A binder for this site on a Bacteroidota DNA-binding response regulator faced a mixed chemical problem. Helices rich in glutamate lay beside a strand offering both hydrophobic side chains and backbone hydrogen-bonding groups, so nonpolar surface had to be covered without leaving polar groups buried and unpaired.

Target sequence: MKIVIIEDEELVAEDLYITLQRIDPEIQLQAILSSVSEAVEYFSSHSRPDLIFSDIQLGDGLSLEIYQQLEIDVPIIFCTAYDNYAIEAFQSSGIDYVLKPYDKMSIERAIQKFLNLKTVLAKDILQQYETVKQTLESYRLKESGTFMIRYRDRLLPVSLDRIAMFYLEDEVNHILLFSGKTYLIPETLEETEKQVNQTFFRANRQFLINRSSLQEAVEYFPRKMKLVMTFSFDKEIIVSREKKPKLIKWLNNNL

Starting nanobody (VHH) sequence: QVQLQESGGGLVQPGSSLRLSCAASGFTFSEYYMHWVRQAPGKGPEWVSSILTLGNPTNYATSVKGRFSISRDNPSKTLYLQMNSLRPEDSAVYYCARDKGGRFVVDPDYFDYRGQGTQVTVSS

Predicted complex (target, then binder):
């Protein structure tokens, strides 16, 4: 079986090939292609592989741009990092995928589906093009981030999706999870703001909130906004008149 | 200056074994994919085998699979090809190569050749 890997991180591509060879030693790697432009050139001048493993995002664009430019009659399996949004998009589209970091069992299942002639051809993903394109483009707007809580001598990775807000109380930065659990961290709120993604908004000096925590924003006298949260909290979260335009822009970008 | 020096060829009988070596210098050997290519008289270059940067996985042309074994020793900057069960059709000049531009493509036109090659002749 001849394969091509489309992946801009060389060690990730090598890890995939190592895993594939453990499953089937007869697998032959034809190329590792690291960009849209490299892949278009390669498929224009070389014979087709039996199967393509393709990253979603490359340094010069989305990998779907390759299949938009070229009609490739080859089964394709997408390679993606864990992200609830990306997984949901691929599951609803019927497009085949495997998660990074690679494990033998998930790749075996994908290979078995290919051997049963049930893997979707690269040319056929264009029928879902508009939905997949919109989903993949929104993938960039929602960074799949893990916040590292440094607690004692431990590193505690927490998905940003699980963090309701960061807030300053008694000059100490607190992390509130949606579970209700709270952590104290040594980082400043300013430092924390740089480590999160665009689903978080710095409401004021004391509060950095997740979009998922906001139930509504209401007018607050005079010309300020009060943030109504999805959970009970003892303090009002007020956005100043000067920051109100930024709040409205942030709400529009995170509908 | 980038250098690749092939050695270990010779005249052997069918069914014999040979081990080719390729000594590399002038570049960071451990960072490059490495390849063996052979060229018989009157023919174009033929890809034989490739090896990734950590010494695995390995990749072989169908004509040599199961008979040839590629390996590398990154500390000594040396690439090897163990050739077993040699056949007359394996007679060629063998070259080692690194990638042009660091891209892994199994195509002799994308390889960087710096050595004179080593002759392998298999005849009864």
């Amino acid at each position: 079986m001849k394969i091509v890997i489309i992946e801009d991180e060389e060690l990730v591509a090598e890890d995939l090939y190592i895993t594939l060879q453990r499953i089937d030693p007869e697998i032959q790697l034809q190329a590792i292609l690291s960009s849209v432009s490299e892949a278009v050139e390669y498929f224009s001048s070389h014979s087709r592989p039996d199967l393509i493993f393709s990253d979603i995002q490359l340094g010069d664009g989305l990998s779907l741009e390759i299949y938009q430019q070229l009609e490739i009659d080859v089964p394709i399996i997408f390679c993606t990092a864990y992200d609830n949004y990306a997984i949901e998009a691929f599951q609803s589209s019927g497009i085949d995928y495997v998660l990074k970091p690679y494990d033998k069992m998930s790749i075996e299942r994908a290979i078995q589906k290919f051997l049963n002639l049930k893997t979707v051809l690269a040319k056929d993903i264009l029928q879902q093009y508009e939905t997949v394109k919109q989903t993949l483009e929104s993938y960039r707007l929602k960074e799949s981030g893990t916040f590292m809580i440094r607690y004692r001598d431990r590193l505690l990775p927490v998905s940003l999706d699980r963090i309701a807000m960061f807030y300053l109380e008694d000059e100490v930065n607190h992390i509130l999870l949606f579970s209700g659990k709270t952590y104290l961290i040594p980082e400043t709120l300013e430092e924390t703001e740089k480590q999160v993604n665009q689903t978080f908004f710095r409401a004021n000096r004391q509060f950095l909130i997740n979009r998922s925590s906001l139930q509504e924003a209401v007018e607050y006298f005079p010309r300020k906004m009060k943030l109504v949260m999805t959970f009970s909290f003892d303090k009002e979260i007020i956005v100043s008149r000067e920051k109100k335009p930024k709040l409205i822009k942030w709400l529009n970008n995170n509908l | 200056q980038v250098q690749l020096q092939e050695s270990g060829g010779g005249l052997v009988q069918p069914g014999s074994s040979l081990r080719l070596s390729c000594a590399a210098s002038g570049f960071t050997f451990s960072e490059y994919y490495m390849h063996w290519v052979r060229q018989a008289p009157g023919k174009g270059p033929e890809w034989v085998s490739s090896i990734l940067t950590l010494g695995n996985p390995t990749n072989y042309a169908t004509s040599v699979k199961g008979r040839f074994s590629i390996s590398r020793d990154n500390p000594s900057k040396t690439l090897y090809l163990q050739m077993n069960s040699l056949r007359p059709e394996d007679s060629a000049v063998y070259y080692c190569a690194r990638d042009k531009g660091g891209r892994f493509v199994v195509d002799p036109d994308y390889f960087d050749y710096r050595g004179q090659g080593t002759q392998v002749t298999v005849s009864s």

All structures and binding outcomes described here were predicted computationally, not measured. Residues are numbered sequentially along each chain, not by an antibody scheme. Every swap was made in the binder, on the best design so far, termed the parent.

## Variant 1

Against the parent, initially the starting design, Tyr33→Phe/Tyr110→Pro likely lost heavily on binding. Binder Tyr33, in CDR1, had lain against target Glu10 and hydrogen-bonded to it, while Tyr110, in CDR3, had rested on target His46. Phenylalanine lacks the hydroxyl, and proline removes the aromatic ring and constrains the backbone. No reliable pose emerged, so either change could have been responsible.

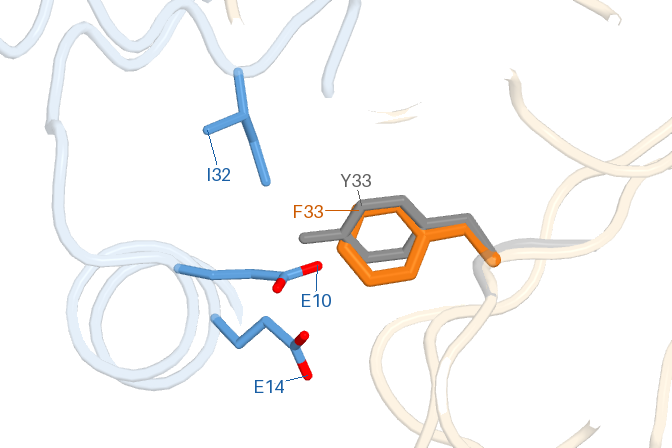
Tyr33→Phe overlaid on the parent's pose near target Glu10, Glu14 and Ile32, with the old side chain gray, the new one orange and target residues blue. Dashes in these pictures mark polar contacts in a single prediction; only those that persist from model to model count as bonds in the text.

## Variant 2

For Phe104→Val/Val105→Thr, predicted binding was far worse. In the parent's CDR3, Phe104 covered target Leu29, Ala31 and Ile32 and shared a backbone hydrogen bond with Ile32, while Val105 met target Tyr42. The variant could not be placed confidently, but shrinking one side chain and making its neighbour polar plausibly weakened this hydrophobic patch.

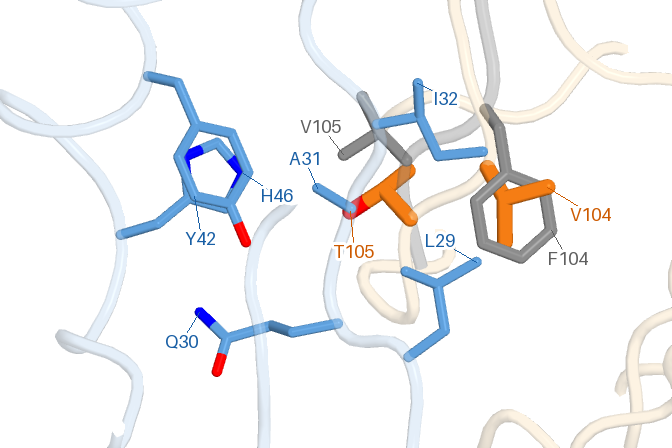
Phe104→Val/Val105→Thr beside target Leu29 to Ile32, Tyr42 and His46.

## Variant 3

After Phe104→Ala/Tyr110→Arg, the binder showed a large loss in predicted affinity, and its position was uncertain. Alanine left only a methyl group to cover target Leu29, Ala31 and Ile32, and a flexible cation replaced the ring beside target His46. Removing two aromatic contacts probably cost too much buried surface.

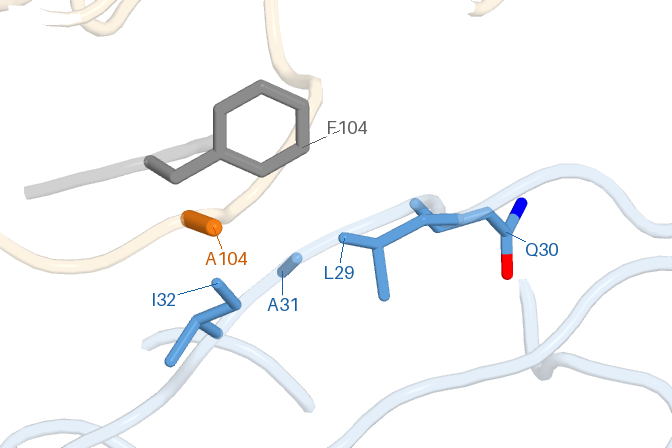
Phe104→Ala superposed on the parent's pose, with target Leu29 to Ile32.

## Variant 4

Relative to the parent, Asn56→Phe/Phe104→Leu likely lost on binding. Binder Asn56, in CDR2, had only grazed target Ile18. Leucine kept position 104 hydrophobic but may have matched the target strand less well than a flat ring. Without a dependable pose, the role of the new Phe56 remained unknown.

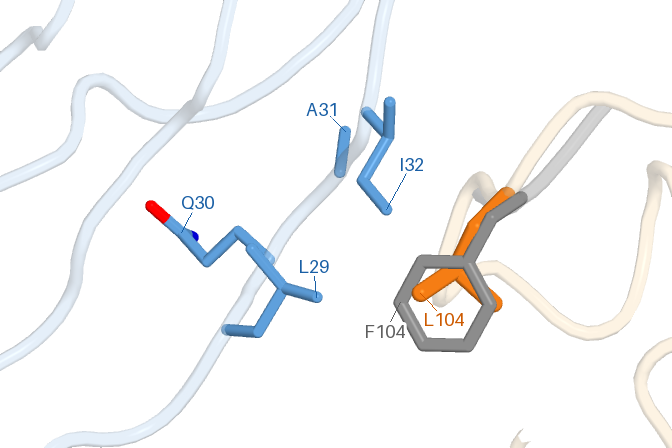
Phe104→Leu with target Leu29, Gln30, Ala31 and Ile32.

## Variant 5

The Arg103→Phe/Asp107→Arg variant was predicted to bind far worse. In CDR3, Arg103 had leaned on target Glu38 and formed a salt bridge with target Glu41, and Asp107 had hydrogen-bonded to target His46. No trustworthy complex was obtained. Losing the cation facing the acidic helix may have hurt, as may placing a long arginine near the histidine.

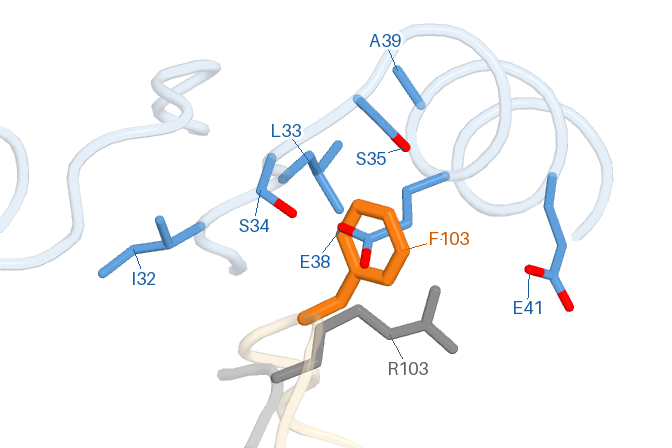
Arg103→Phe laid onto the parent's pose, near target Leu33, Glu38 and Glu41.

## Variant 6

Following Tyr33→Lys/Asp107→Thr, computed affinity fell steeply. The swaps replaced the binder's hydrogen-bond partners for target Glu10 and His46. Lysine could in principle pair with glutamate, but the binding mode was unresolved and gave no evidence that it did.

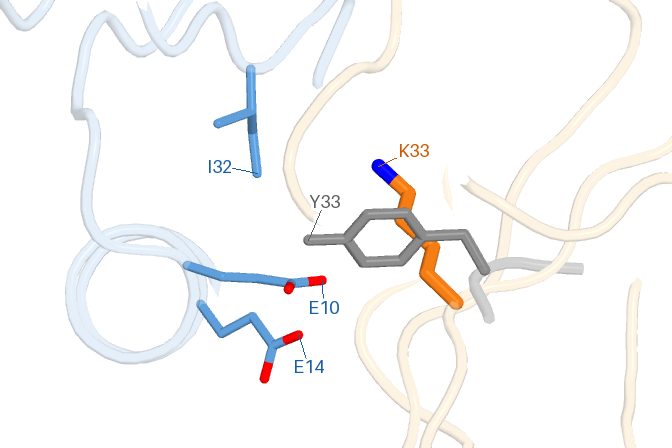
Tyr33→Lys with target Glu10, Glu14 and Ile32.

## Variant 7

Compared with the parent, Tyr33→Phe/Arg103→Tyr likely lost on binding. Binder Phe33 touched target Glu10 and Glu14 but lacked the hydrogen bond to Glu10. Binder Tyr103 lay against target Leu33 and Glu38, without the salt bridge to Glu41. Elsewhere, binder Thr53 and Leu54 gained backbone hydrogen bonds to target Glu14, and Leu54 also settled against it. These additions apparently did not repay the two lost polar interactions.

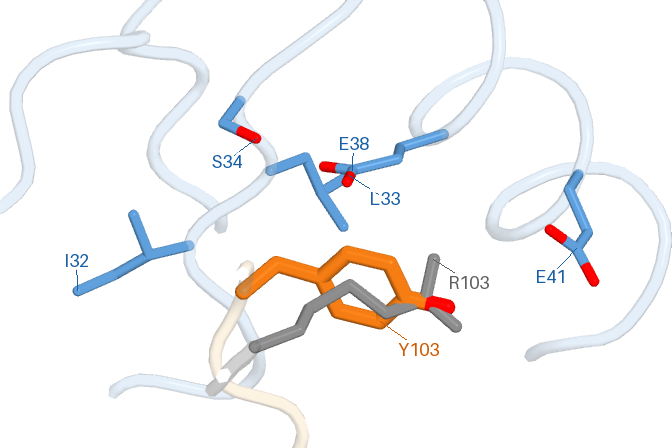
Arg103→Tyr among target Ile32, Leu33, Ser34, Glu38 and Glu41.

## Variant 8

With Tyr33→Arg/Leu52→Asn, modelled binding was much poorer. Binder Tyr33 had engaged target Glu10, and Leu52, in CDR2, had rested against target Glu14. No convincing pose was found. Although both replacements could complement glutamates, the site may have needed the nonpolar bulk they removed.

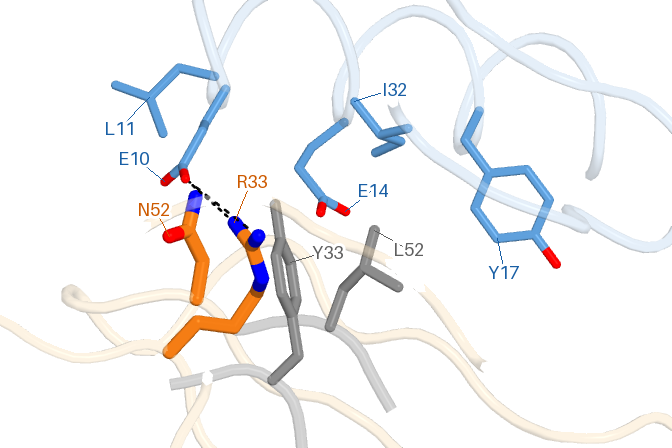
Tyr33→Arg/Leu52→Asn near target Glu10, Leu11, Glu14, Tyr17 and Ile32.

## Variant 9

After Leu52→His/Asn59→Leu, expected affinity dropped far below the parent's. Binder Asn59, in CDR2, had hydrogen-bonded to the backbone of target Leu29, which a leucine side chain cannot do. Histidine also made the binder's contact with target Glu14 more polar. Either could have contributed, but the geometry was too uncertain to tell.

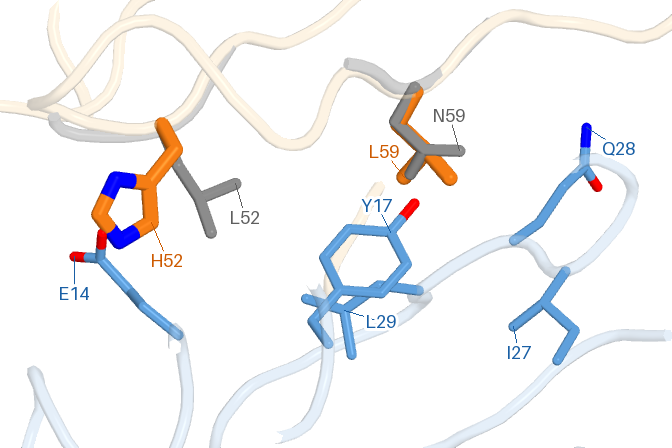
Leu52→His/Asn59→Leu overlaid on the parent's pose, with target Glu14, Tyr17 and Ile27 to Leu29.

## Variant 10

Against the parent, Pro57→Tyr/Phe104→Leu likely lost on binding by a wide margin, and gave no reliable pose. Binder Pro57 had nestled against target Tyr17 and Ile18, and the ring at binder position 104 was again removed. The loss exceeded that of variant 4, which shared Leu104, hinting that the compact, rigid proline suited this part of CDR2, although that variant also carried Phe56.

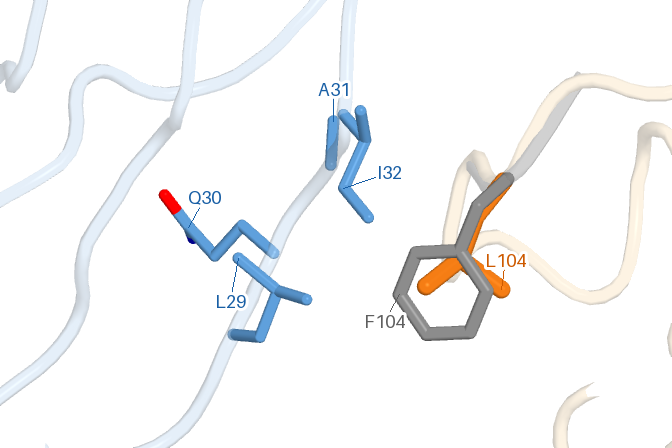
Phe104→Leu alongside the target strand from Leu29 to Ile32.

## Variant 11

For Thr58→His/Val105→Arg, the interface was predicted to bind much more weakly. Binder Thr58 had bonded to target Gln21 through its backbone, which histidine could in principle preserve. Arginine put a long, charged group where a small hydrophobe had met target Tyr42. That seemed the likelier liability, but no confident structure supported the inference.

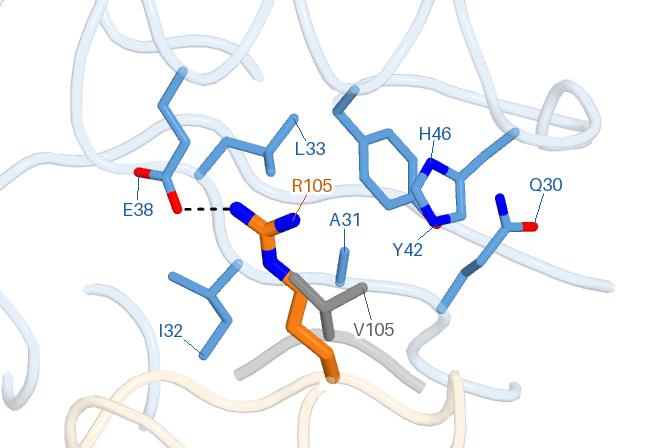
Val105→Arg near target Ala31, Glu38, Tyr42 and His46.

## Variant 12

After Leu52→Phe/Leu54→Ser, the binder showed a gain in predicted affinity. Whereas Leu52 had contacted only target Glu14, Phe52 also reached target Tyr17, Leu29 and Ile32, spanning helix and strand. Binder position 54 merely brushed Glu14 before and after. Binder Asn59 gained a hydrogen bond to target Tyr17, and Arg103 a salt bridge to target Glu38. Meanwhile, binder Thr53 lost its hydrogen bond to target Glu14, and Lys65 its salt bridge to target Glu26.

Broader nonpolar burial at position 52 was the most plausible explanation, consistent with the losses involving asparagine and histidine there, though the swap was never tested alone. This variant became the parent.

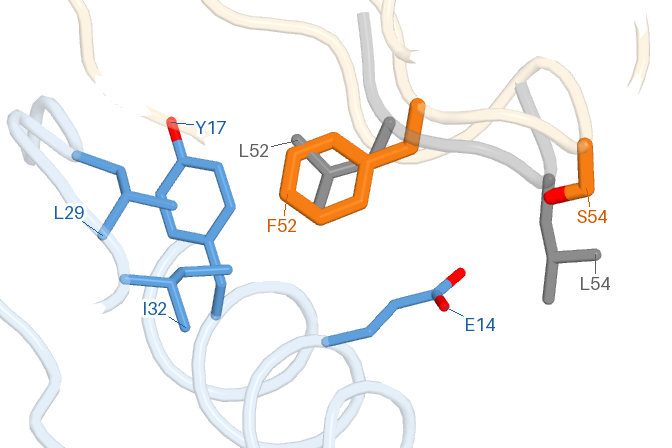
Leu52→Phe/Leu54→Ser with target Glu14, Tyr17, Leu29 and Ile32.

## Variant 13

Against the new parent, Phe104→Tyr/Asp107→His likely won on binding. Binder Tyr104 still covered target Leu29, Ala31 and Ile32 and kept the backbone hydrogen bond to Ile32, in keeping with a preference for an aromatic ring. Binder His107 stayed against target His46 but lacked the aspartate's hydrogen bond. The contacts did not explain the gain. Both swaps were carried forward.

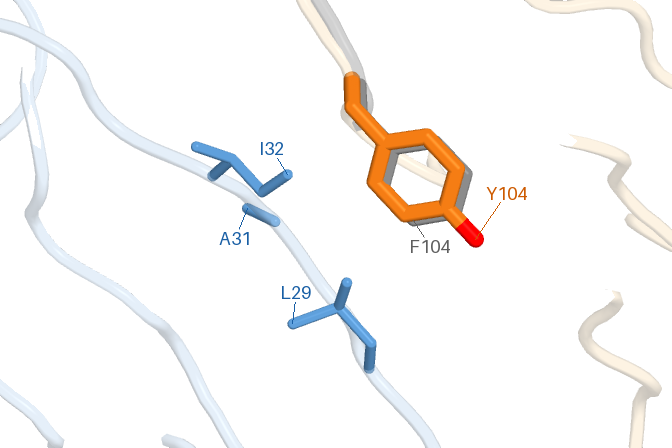
Phe104→Tyr with target Leu29, Ala31 and Ile32.

## Variant 14

The Val106→Thr/Tyr110→Asp variant was predicted to bind about as well as the parent. Binder Thr106 retained valine's packing and backbone pairing with target Gln30 and added a hydrogen bond to that residue's backbone. Binder Asp110 hydrogen-bonded to target His46 in place of the ring contact. Further hydrogen bonds joined binder Thr53, Thr62 and His107 to target Glu10, Gln28 and Tyr42, respectively.

However, binder Trp47 and Val105 drew away from target Gln28 and Ala31, and Arg103 lost its salt bridge to target Glu38. The changes appeared to cancel, and the parent was retained.

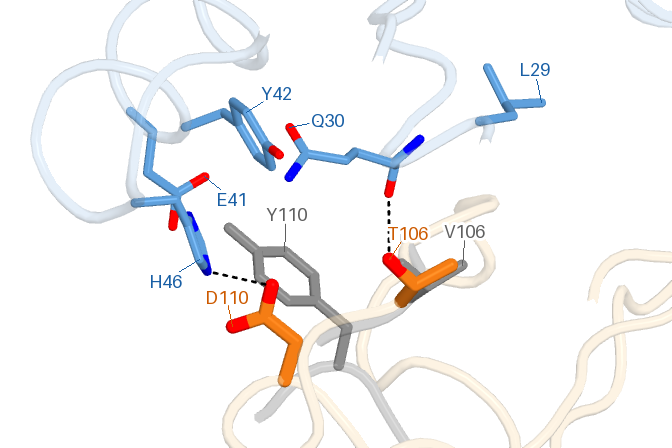
Val106→Thr/Tyr110→Asp near target Gln30, Tyr42 and His46.

## The final design and the site's preferences

The best design was variant 13, carrying Leu52→Phe/Leu54→Ser/Phe104→Tyr/Asp107→His. Its predicted binding was far better than that of the starting design, and its interface was modelled with moderate confidence.

Final sequence: QVQLQESGGGLVQPGSSLRLSCAASGFTFSEYYMHWVRQAPGKGPEWVSSIFTSGNPTNYATSVKGRFSISRDNPSKTLYLQMNSLRPEDSAVYYCARDKGGRYVVHPDYFDYRGQGTQVTVSS

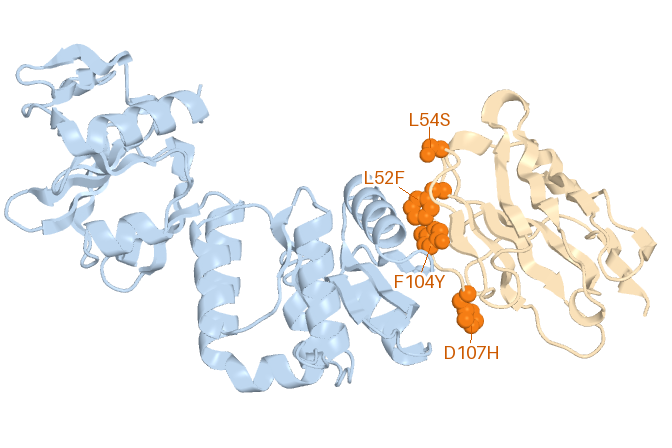
The final complex, with the target pale blue, the binder pale orange and side chains that differ from the start as orange spheres.

Because swaps always came in pairs, preferences at single positions remained inferences. The predictions favored aromatic rings on the target's hydrophobic patch around Leu29 and Ile32: phenylalanine at binder position 52, and tyrosine or phenylalanine at 104. Around these, they favored keeping binder Tyr33 for target Glu10, Arg103 for target Glu38 and Glu41, and Asn59 for target Tyr17 and the Leu29 backbone. Compact nonpolar residues appeared to suit binder positions 57 and 105, while backbone hydrogen bonds from 60, 104 and 106 held the target strand.

The binder accommodated serine at 54 and histidine at 107, as well as threonine at 106 with aspartate at 110, although the extra hydrogen bonds of that last pair brought no net predicted gain. The predictions disfavored variants that put smaller aliphatic residues at 104, made 52 or 105 polar, or replaced Tyr33 or Arg103. Despite the acidic surface, every variant that introduced a lysine or arginine was predicted to bind far worse.